The site on this phosphodiesterase from the Telluria group is a largely helical surface where charges of both signs lie among small and nonpolar residues. An antibody Fv must cover this mixed surface while compensating any charged group that it takes out of water.

Target sequence: MRLSLHCVGGFTGPAGAQTRDVDVDSLPAAKGTRVRGLVQALDLAQLPPTLLKPRPQSWDFTYTLTIDDGTPRQVRFHLDAAPPALRELVEFIERT

Starting Fv: VH: QVQLVQSGAEVKKPGASVKVSCKAFGYTFTRYYTHWVRQAPGQGLEWVGWIFPFSGETNYAQKFQGRVTMTRDTSISTAYMELSRLRSDDTAVYYCAREEVGTLDLDIWGQGTMVTVSS VL: DIQMTQSPSSVSASVGDRVTIACRASESIGDDVNWYQQRPGKAPQLLIYAASDLHSGVPSRFSGSGSGTDFTLTINSLQPEDFATYYCQQYYSLSFTFGGGTKLEIK

A model of the two together, with the target as the first chain:
């Protein structure tokens, strides 16, 4: 399972874009198990492909998370509009 | 307020089983791993295992494999630990604890349940 | 299982002293160490996670350091309420393990 988190800051636009990639199978066993648990709790098939604030602020980050376990799935979102499991996946990836 | 409330003290004879409960308050029970940790009188902390209440998946310390069963009831936000074939050296305080998401630390602990195994 | 060897097993110190407690992992575990404080008759409380990050509400006199196999907890200005037993704990592997504990006695 591979995770890719693309983040674009509001003011800097594409020029300030960052991408973090995580190979879940290469993580320490405890952390790998926790990521799989968060992915289970986040049902991407039931989420809309975008989860954006109706009135974003100029400093809001726009995230795109791709989860690839053989069939890539992705969601584009602002953190404030994301369900808890999705916010927690972002926090996990950013700490890695 | 976030807390874990455990069942009361138990006195058992060797060879019996004990089942301890841990009820979660103030948070979404299914989103957090729940751990069990024991402490024999005057001794250190010993990890027993965890359960993920969303799936019911468990992982037990090798020492307890085959004697411990962890379950949950998500409708009442309660985790359970059952320890079978009790011995006198199973006498301990048994804690449940919540694992914080992302950081994997045990940030909320129950008050503990004293289990005494005596003949 | 990853063994966590904690030293010393006990230490006696005065209010205002600087105390350092060591924890060694049996294999390299990055920064995957937590520290807990347990006061007599109470459940443990989280102090430090990720080897060096203070848990919310923990006084700044507590600090953690280390990476790989060697970790330390430091109390820079010992207070009377710091009388407790301290535990390190690894979360690198699926099976968590605790150090044996360090009992801090205040003179």
């Amino acid at each position: 399972m591979r995770l890719s988190l693309h983040c674009v800051g509001g003011f800097t636009g594409p020029a300030g874009a960052q991408t973090r990639d995580v190979d879940v199978d290469s993580l320490p066993a405890a952390k790998g198990t926790r990521v799989r648990g968060l992915v289970q709790a986040l049902d991407l098939a039931q989420l809309p492909p975008t989860l954006l604030k109706p009135r974003p602020q100029s400093w809001d980050f726009t995230y795109t998370l791709t989860i690839d376990d053989g069939t890539p799935r992705q969601v584009r979102f602002h953190l404030d509009a994301a369900p808890p499991a999705l916010r927690e996946l972002v926090e996990f990836i950013e700490r890695t | 307020q976030v807390q874990l409330v455990q069942s009361g003290a138990e006195v058992k004879k060797p060879g019996a089983s004990v089942k301890v409960s841990c009820k979660a308050f103030g948070y979404t029970f299914t989103r957090y791993y729940t751990h069990w940790v024991r402490q024999a009188p005057g001794q250190g902390l010993e990890w027993v295992g965890w359960i993920f209440p969303f799936s019911g998946e468990t992982n037990y310390a090798q020492k307890f494999q085959g004697r411990v069963t962890m379950t949950r009831d998500t409708s009442i936000s309660t985790a359970y630990m059952e320890l079978s074939r009790l011995r006198s050296d199973d006498t301990a305080v048994y804690y449940c604890a919540r694992e914080e998401v992302g950081t994997l630390d045990l940030d909320i602990w129950g008050q503990g349940t004293m289990v005494t195994v005596s003949s | 299982d990853i063994q966590m060897t904690q030293s010393p097993s006990s230490v006696s110190a005065s209010v205002g002293d600087r105390v350092t407690i060591a924890c060694r992992a049996s294999e390299s575990i990055g920064d995957d160490v937590n520290w807990y404080q347990q006061r007599p008759g109470k459940a443990p409380q989280l102090l430090i996670y990720a080897a060096s990050d203070l848990h919310s509400g923990v006084p700044s006199r507590f600090s953690g350091s280390g990476s790989g196999t060697d970790f330390t907890l430091t109390i820079n200005s010992l207070q009377p309420e710091d009388f407790a037993t301290y535990y390190c704990q690894q979360y690198y592997s699926l099976s968590f393990t605790f150090g044996g504990g360090t009992k801090l006695e205040i003179k």

All structures and outcomes are computed, and none has been confirmed by experiment. Numbering is sequential along each chain. Binder residues are marked heavy or light, and unmarked residues belong to the target. Each variant is compared with the template, the best design so far.

## Variant 1

The binder is changed by heavy Phe52→Gly and light Tyr92→Phe, and predicted binding is greatly impaired. In the template, heavy Phe52 covers Gly37 and light Tyr92 rests on Pro28. Losing the heavy-chain ring may leave a gap, but the variant has no reliable pose to show it.

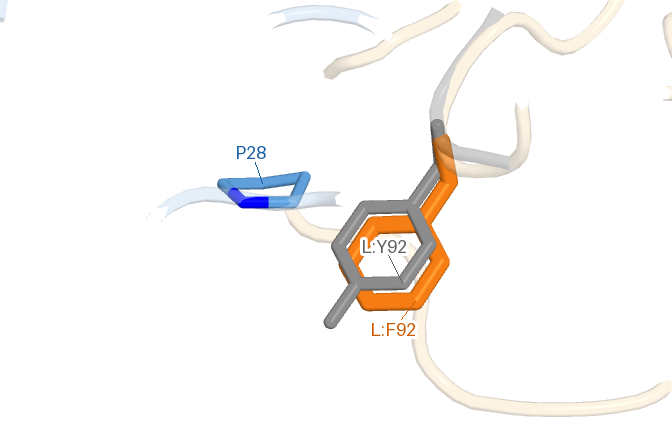
Light Tyr92→Phe near Pro28, overlaid on the template's pose, with the old side chain gray, the new orange and the target blue. The close-ups each come from a single predicted structure, whose polar contacts are dashed; the description keeps to bonds found in a majority of the models.

## Variant 2

Light His55→Gln with light Ser93→Thr sharply reduces predicted binding. Light His55 has no stable target contact and light Ser93 only grazes Ala30, so the contacts do not explain the loss.

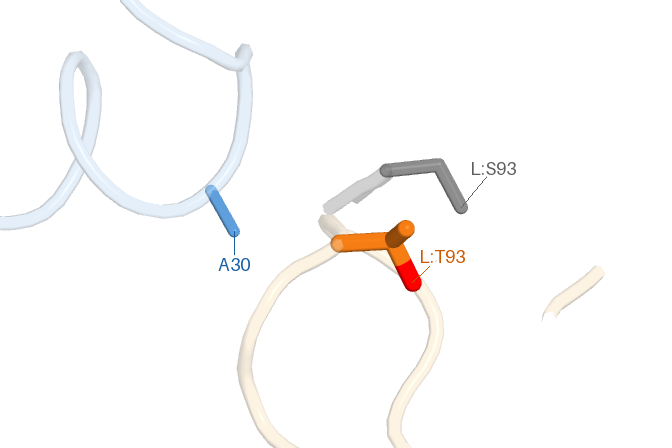
Light Ser93→Thr beside Ala30.

## Variant 3

In the model, heavy Glu99→Asp with light Tyr92→Pro appears to compromise binding severely. Shortening heavy Glu99 could strain its salt bridge to Arg34, and proline could distort the CDR-L3 backbone that hydrogen-bonds to Ala30.

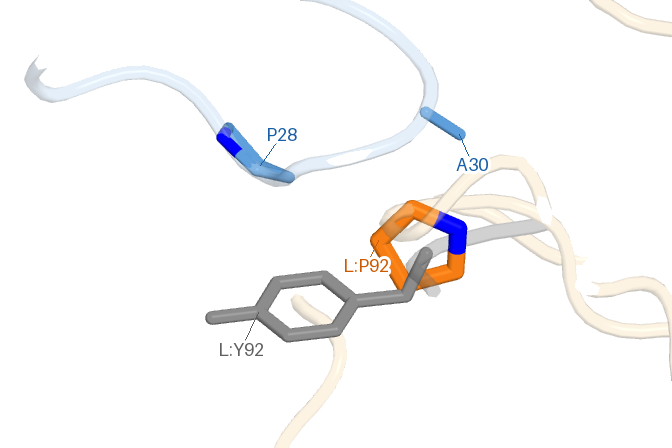
Light Tyr92→Pro near Pro28 and Ala30, overlaid on the template's pose.

## Variant 4

The variant with heavy His35→Trp and light Tyr92→Trp loses much of its predicted affinity. Heavy His35 just reaches Arg34, and an indole there may crowd the interface. With the pose uncertain and the ring against Pro28 also changed, the cause stays open.

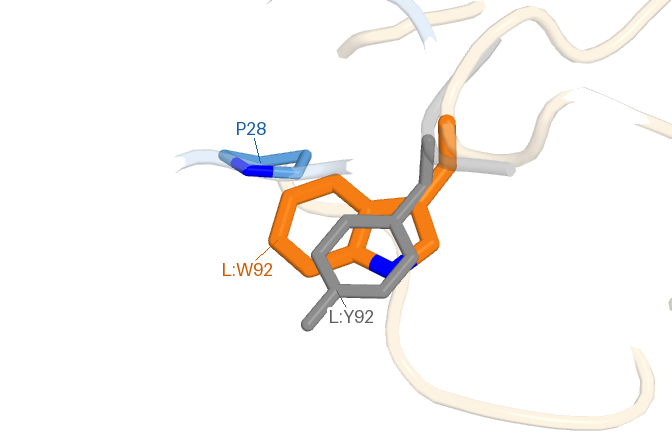
Light Tyr92→Trp beside Pro28.

## Variant 5

Once light His55→Glu and light Tyr92→Phe are made, the modelled interaction is badly undermined. One adds a charge at a position without steady target contact, and the other removes a hydroxyl from the ring on Pro28. The contacts offer no clear cause.

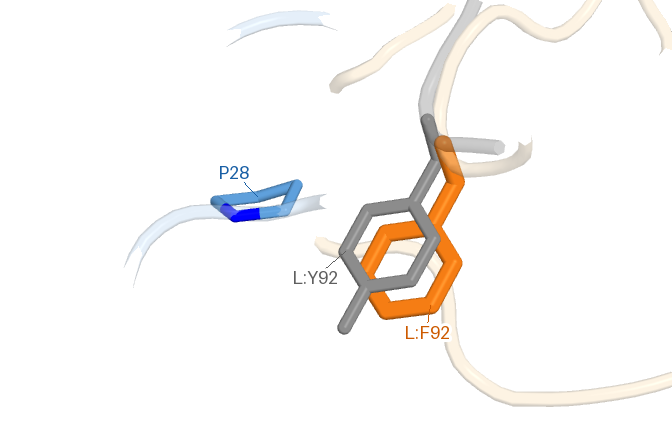
Light Tyr92→Phe near Pro28, overlaid on the template's pose.

## Variant 6

Heavy Leu104→Ile and light Ser93→Pro are introduced, and a large predicted impairment follows. Heavy Leu104 fits against Ala30, Lys31 and Arg34. Moving its branch point may spoil that fit, or proline may bend CDR-L3 beside Ala30.

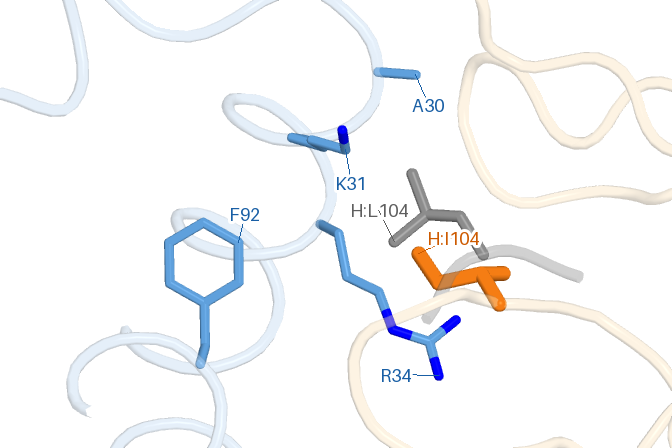
Heavy Leu104→Ile among Ala30, Lys31, Arg34 and Phe92.

## Variant 7

Heavy Gly102→Val with light Tyr92→Trp greatly boosts predicted binding. Where the CDR-H3 glycine only skimmed the target's Phe92, valine packs against Glu88, Glu91 and Phe92. Light Trp92 stays on Pro28, and its backbone hydrogen-bonds to Ala29 as well as Ala30.

These gains apparently outweigh the loss of heavy Tyr33's hydrogen bond to the Thr33 backbone and heavy Glu99's packing on Arg34. Neither mutation can be credited alone, and both enter the template.

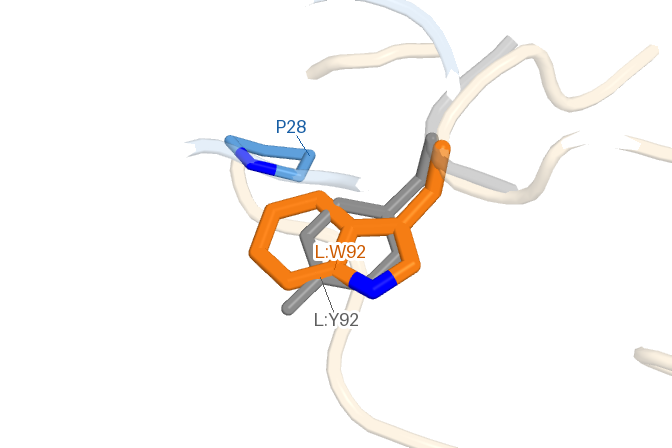
Light Tyr92→Trp beside Pro28.

## Variant 8

By prediction, light Phe96→Trp appears to compromise binding. Either ring merely brushes Ala30 and Arg34. Heavy Glu99 regains its packing on Arg34, but light Trp92 loses its backbone bond to Ala30, suggesting that the larger ring displaces CDR-L3.

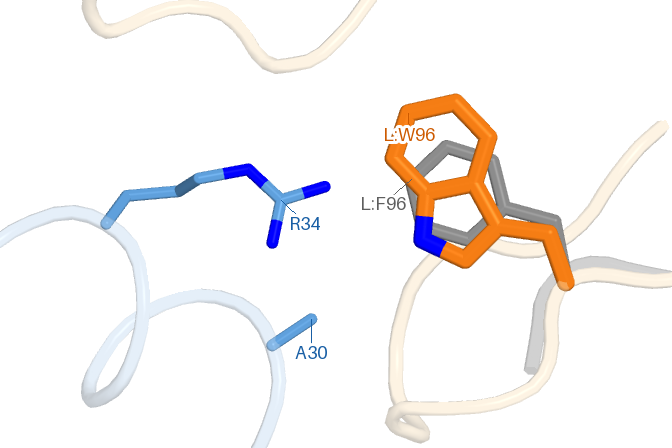
Light Phe96→Trp near Ala30 and Arg34.

## Variant 9

The variant with heavy Arg31→Lys and light Leu94→Trp suffers a large loss of computed affinity. Heavy Arg31 pairs with Glu88, and light Leu94 lies against Ala29. Since lysine keeps the charge, crowding by tryptophan is plausible, though no dependable pose confirms it.

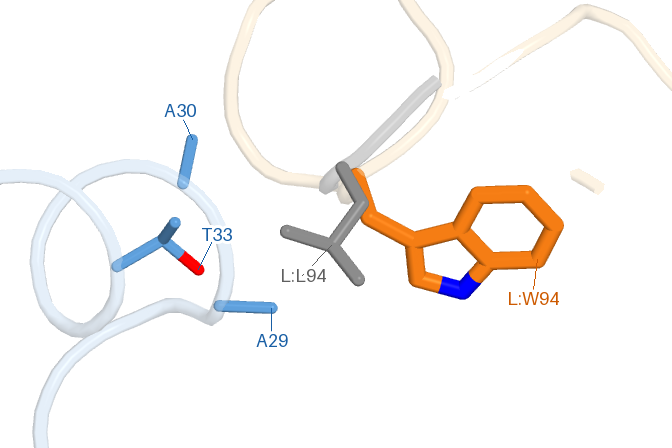
Light Leu94→Trp near Ala29, Ala30 and Thr33, overlaid on the template's pose.

## Variant 10

Once heavy Glu99→Asp is made alone, the predicted interaction is weakened. The salt bridge to Arg34 survives, so no lost contact explains the result. The shorter acid may hold it with poorer geometry.

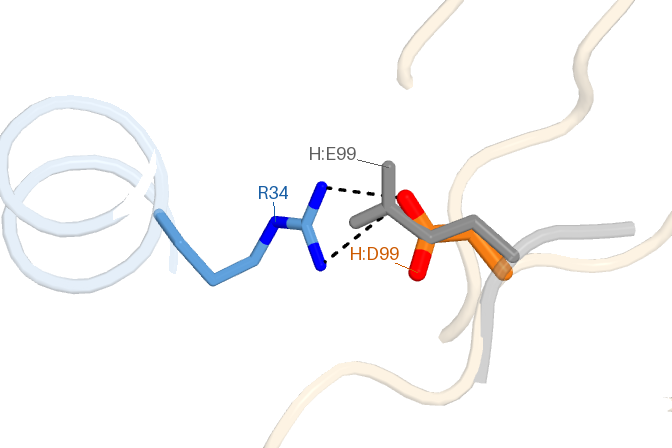
Heavy Glu99→Asp facing Arg34.

## Variant 11

The binder receives heavy Trp50→His and heavy Val101→His, with essentially no net effect on predicted binding. Heavy position 50 gives up its packing on Thr33, while heavy 101 trades contact with Leu38 for a hydrogen bond to Glu88. Heavy Val102 also slips off Glu88, and heavy Leu104 off Lys31. The new bond may offset the lost packing, and the template is unchanged.

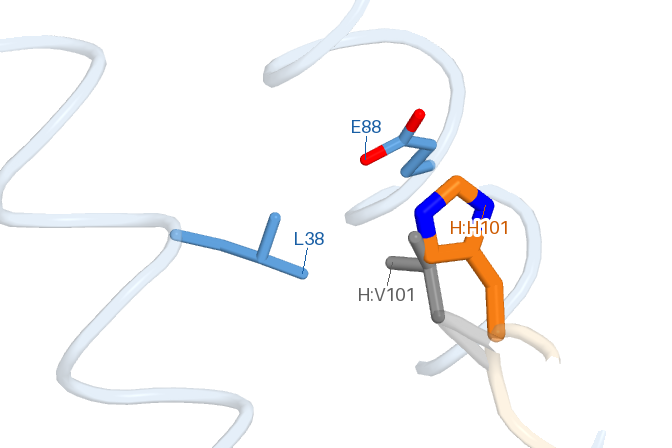
Heavy Val101→His near Leu38 and Glu88.

## Variant 12

In this binder, heavy Val102→Tyr reduces predicted binding. Tyrosine hydrogen-bonds to Glu91 and reaches Arg95, but abandons valine's packing on the target's Phe92, and heavy Val101 leaves Leu38. Close nonpolar fit seems worth more here than added polar contact.

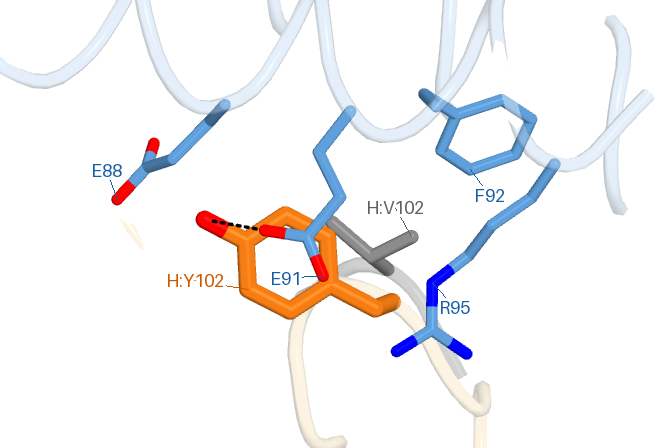
Heavy Val102→Tyr among Glu88, Glu91, Phe92 and Arg95.

## Variant 13

As modelled, heavy Phe52→Tyr appears to boost binding. In the current template this CDR-H2 phenylalanine only grazes Gly37, whereas tyrosine settles against it. Glycine leaves the helix backbone exposed, which probably suits a flat ring with a polar tip. The mutation joins the template.

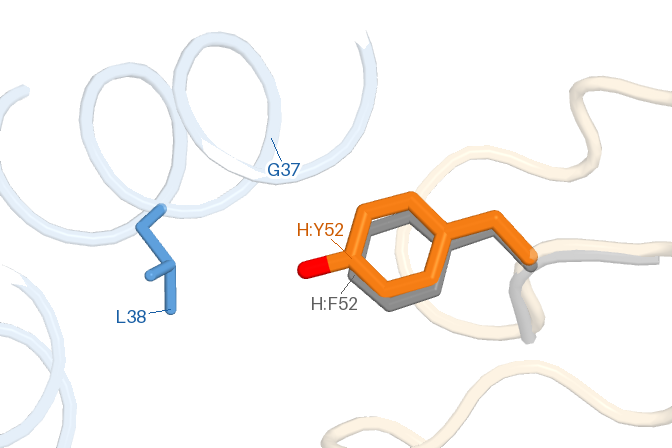
Heavy Phe52→Tyr near Gly37 and Leu38.

## Variant 14

The heavy Arg31→Tyr variant loses predicted affinity. Packing on Pro84 replaces the salt bridge to Glu88. Heavy Tyr52 gains a hydrogen bond to the Gly37 backbone, but heavy Val102 loses its packing on Glu88 and light Trp92 its bond to Ala29. The cost may therefore lie in a wider shift of the interface.

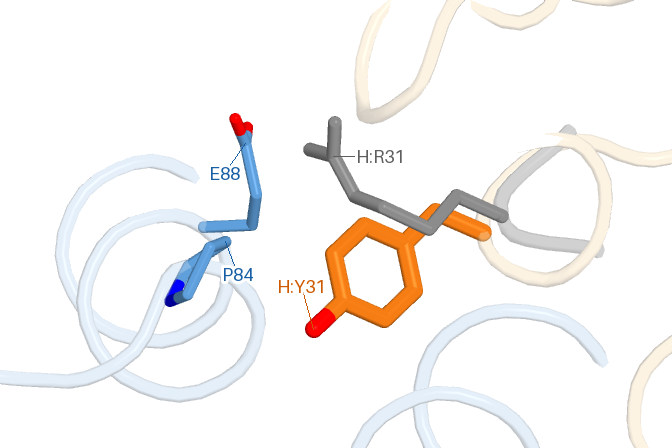
Heavy Arg31→Tyr near Pro84 and Glu88.

## Variant 15

Once heavy Arg31→Pro and light Ser93→Gly are made, the computed interaction is roughly preserved. The Glu88 salt bridge again disappears and heavy Tyr52 again bonds to Gly37, but the other contacts hold, with light Gly93 just skimming Ala29 and Ala30. The bridge thus seems dispensable in this setting. Neither mutation is kept.

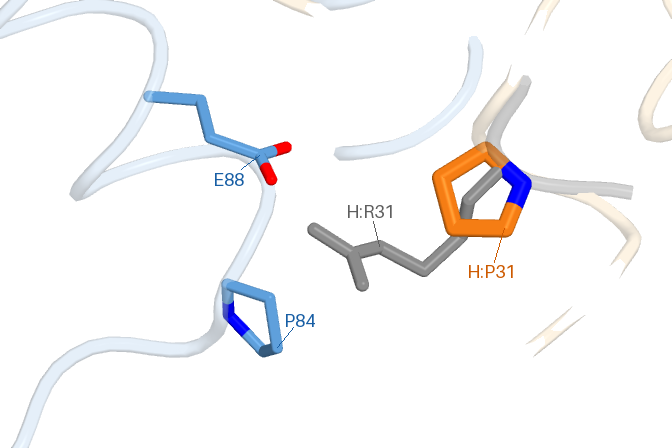
Heavy Arg31→Pro near Pro84 and Glu88.

## Variant 16

The template is changed by heavy Leu104→Val, and predicted binding is impaired. Leucine spans Ala30, Lys31 and Arg34, whereas valine retains only Arg34, and light Trp92 loses its bond to Ala29. The shorter, β-branched side chain probably underfills this space.

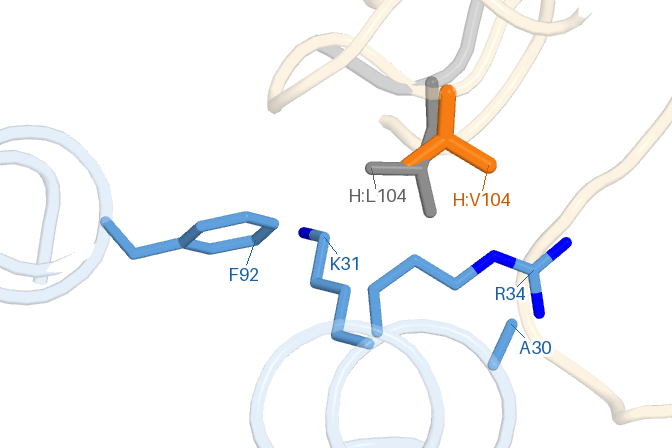
Heavy Leu104→Val among Ala30, Lys31, Arg34 and Phe92.

## Variant 17

Heavy Tyr32→His with heavy Ser55→Asn boosts predicted binding. Serine scarcely reached Gln40, while asparagine packs against it and forms a hydrogen bond, as amides readily do. Heavy position 32 has no stable target contact before or after. Asparagine is the likelier contributor, but it is not tested alone, and both are carried forward.

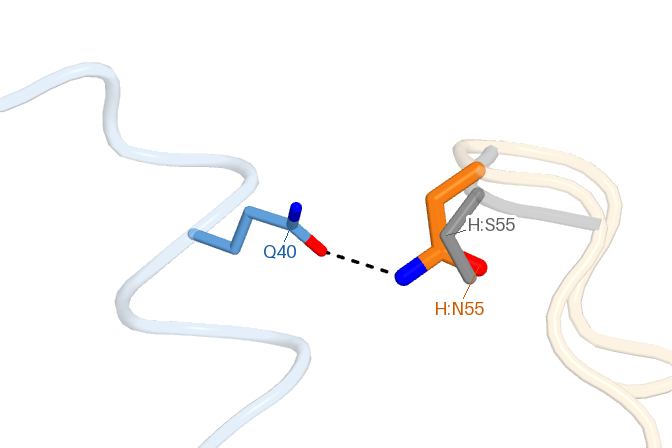
Heavy Ser55→Asn beside Gln40.

## Variant 18

By prediction, light Asp32→Trp appears to compromise binding severely, leaving no trustworthy pose. The CDR-L1 aspartate forms a salt bridge with Lys31. A bulky neutral indole cannot replace that pairing and may also obstruct the approach.

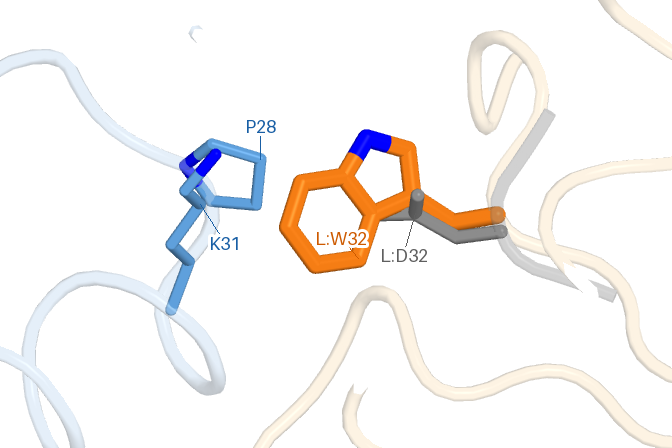
Light Asp32→Trp near Pro28 and Lys31.

## The resulting interface

Variant 17 is the best design, with predicted binding far above the start. It carries heavy Tyr32→His, Phe52→Tyr, Ser55→Asn and Gly102→Val, together with light Tyr92→Trp.

Final Fv: VH: QVQLVQSGAEVKKPGASVKVSCKAFGYTFTRHYTHWVRQAPGQGLEWVGWIYPFNGETNYAQKFQGRVTMTRDTSISTAYMELSRLRSDDTAVYYCAREEVVTLDLDIWGQGTMVTVSS VL: DIQMTQSPSSVSASVGDRVTIACRASESIGDDVNWYQQRPGKAPQLLIYAASDLHSGVPSRFSGSGSGTDFTLTINSLQPEDFATYYCQQYWSLSFTFGGGTKLEIK

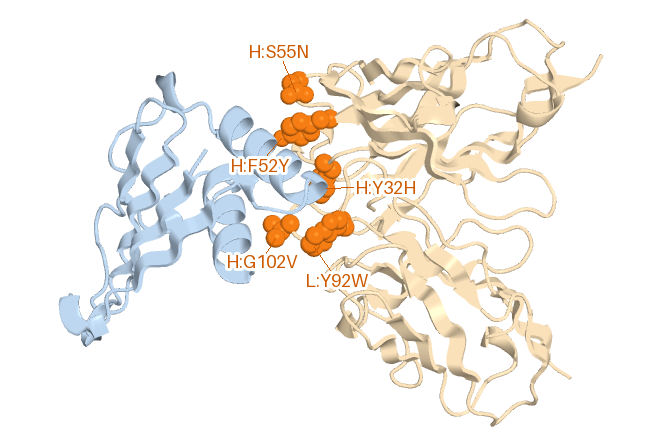
The final complex, with the target pale blue, the binder pale orange and side chains that differ from the start as orange spheres.

The predictions favor aliphatic side chains of well-matched size in CDR-H3: valine at heavy 102 against Glu88, Glu91 and Phe92, and leucine at heavy 104 across Ala30, Lys31 and Arg34. They favor acids opposite the target's bases, with heavy Glu99 at Arg34 and light Asp32 at Lys31. The salt bridge from heavy Arg31 looks more negotiable.

Around these, the preferred design sets heavy Tyr52 on Gly37, the amide of heavy Asn55 at Gln40, and light Trp92 on Pro28 with backbone bonds to Ala29 and Ala30. The last two choices rest on paired mutations.

The predictions disfavor shortening heavy 99 or 104, placing tyrosine at heavy 31 or 102, and placing tryptophan at light 32 or 96. An added contact is expected to help mainly when the surrounding packing and backbone bonds survive it.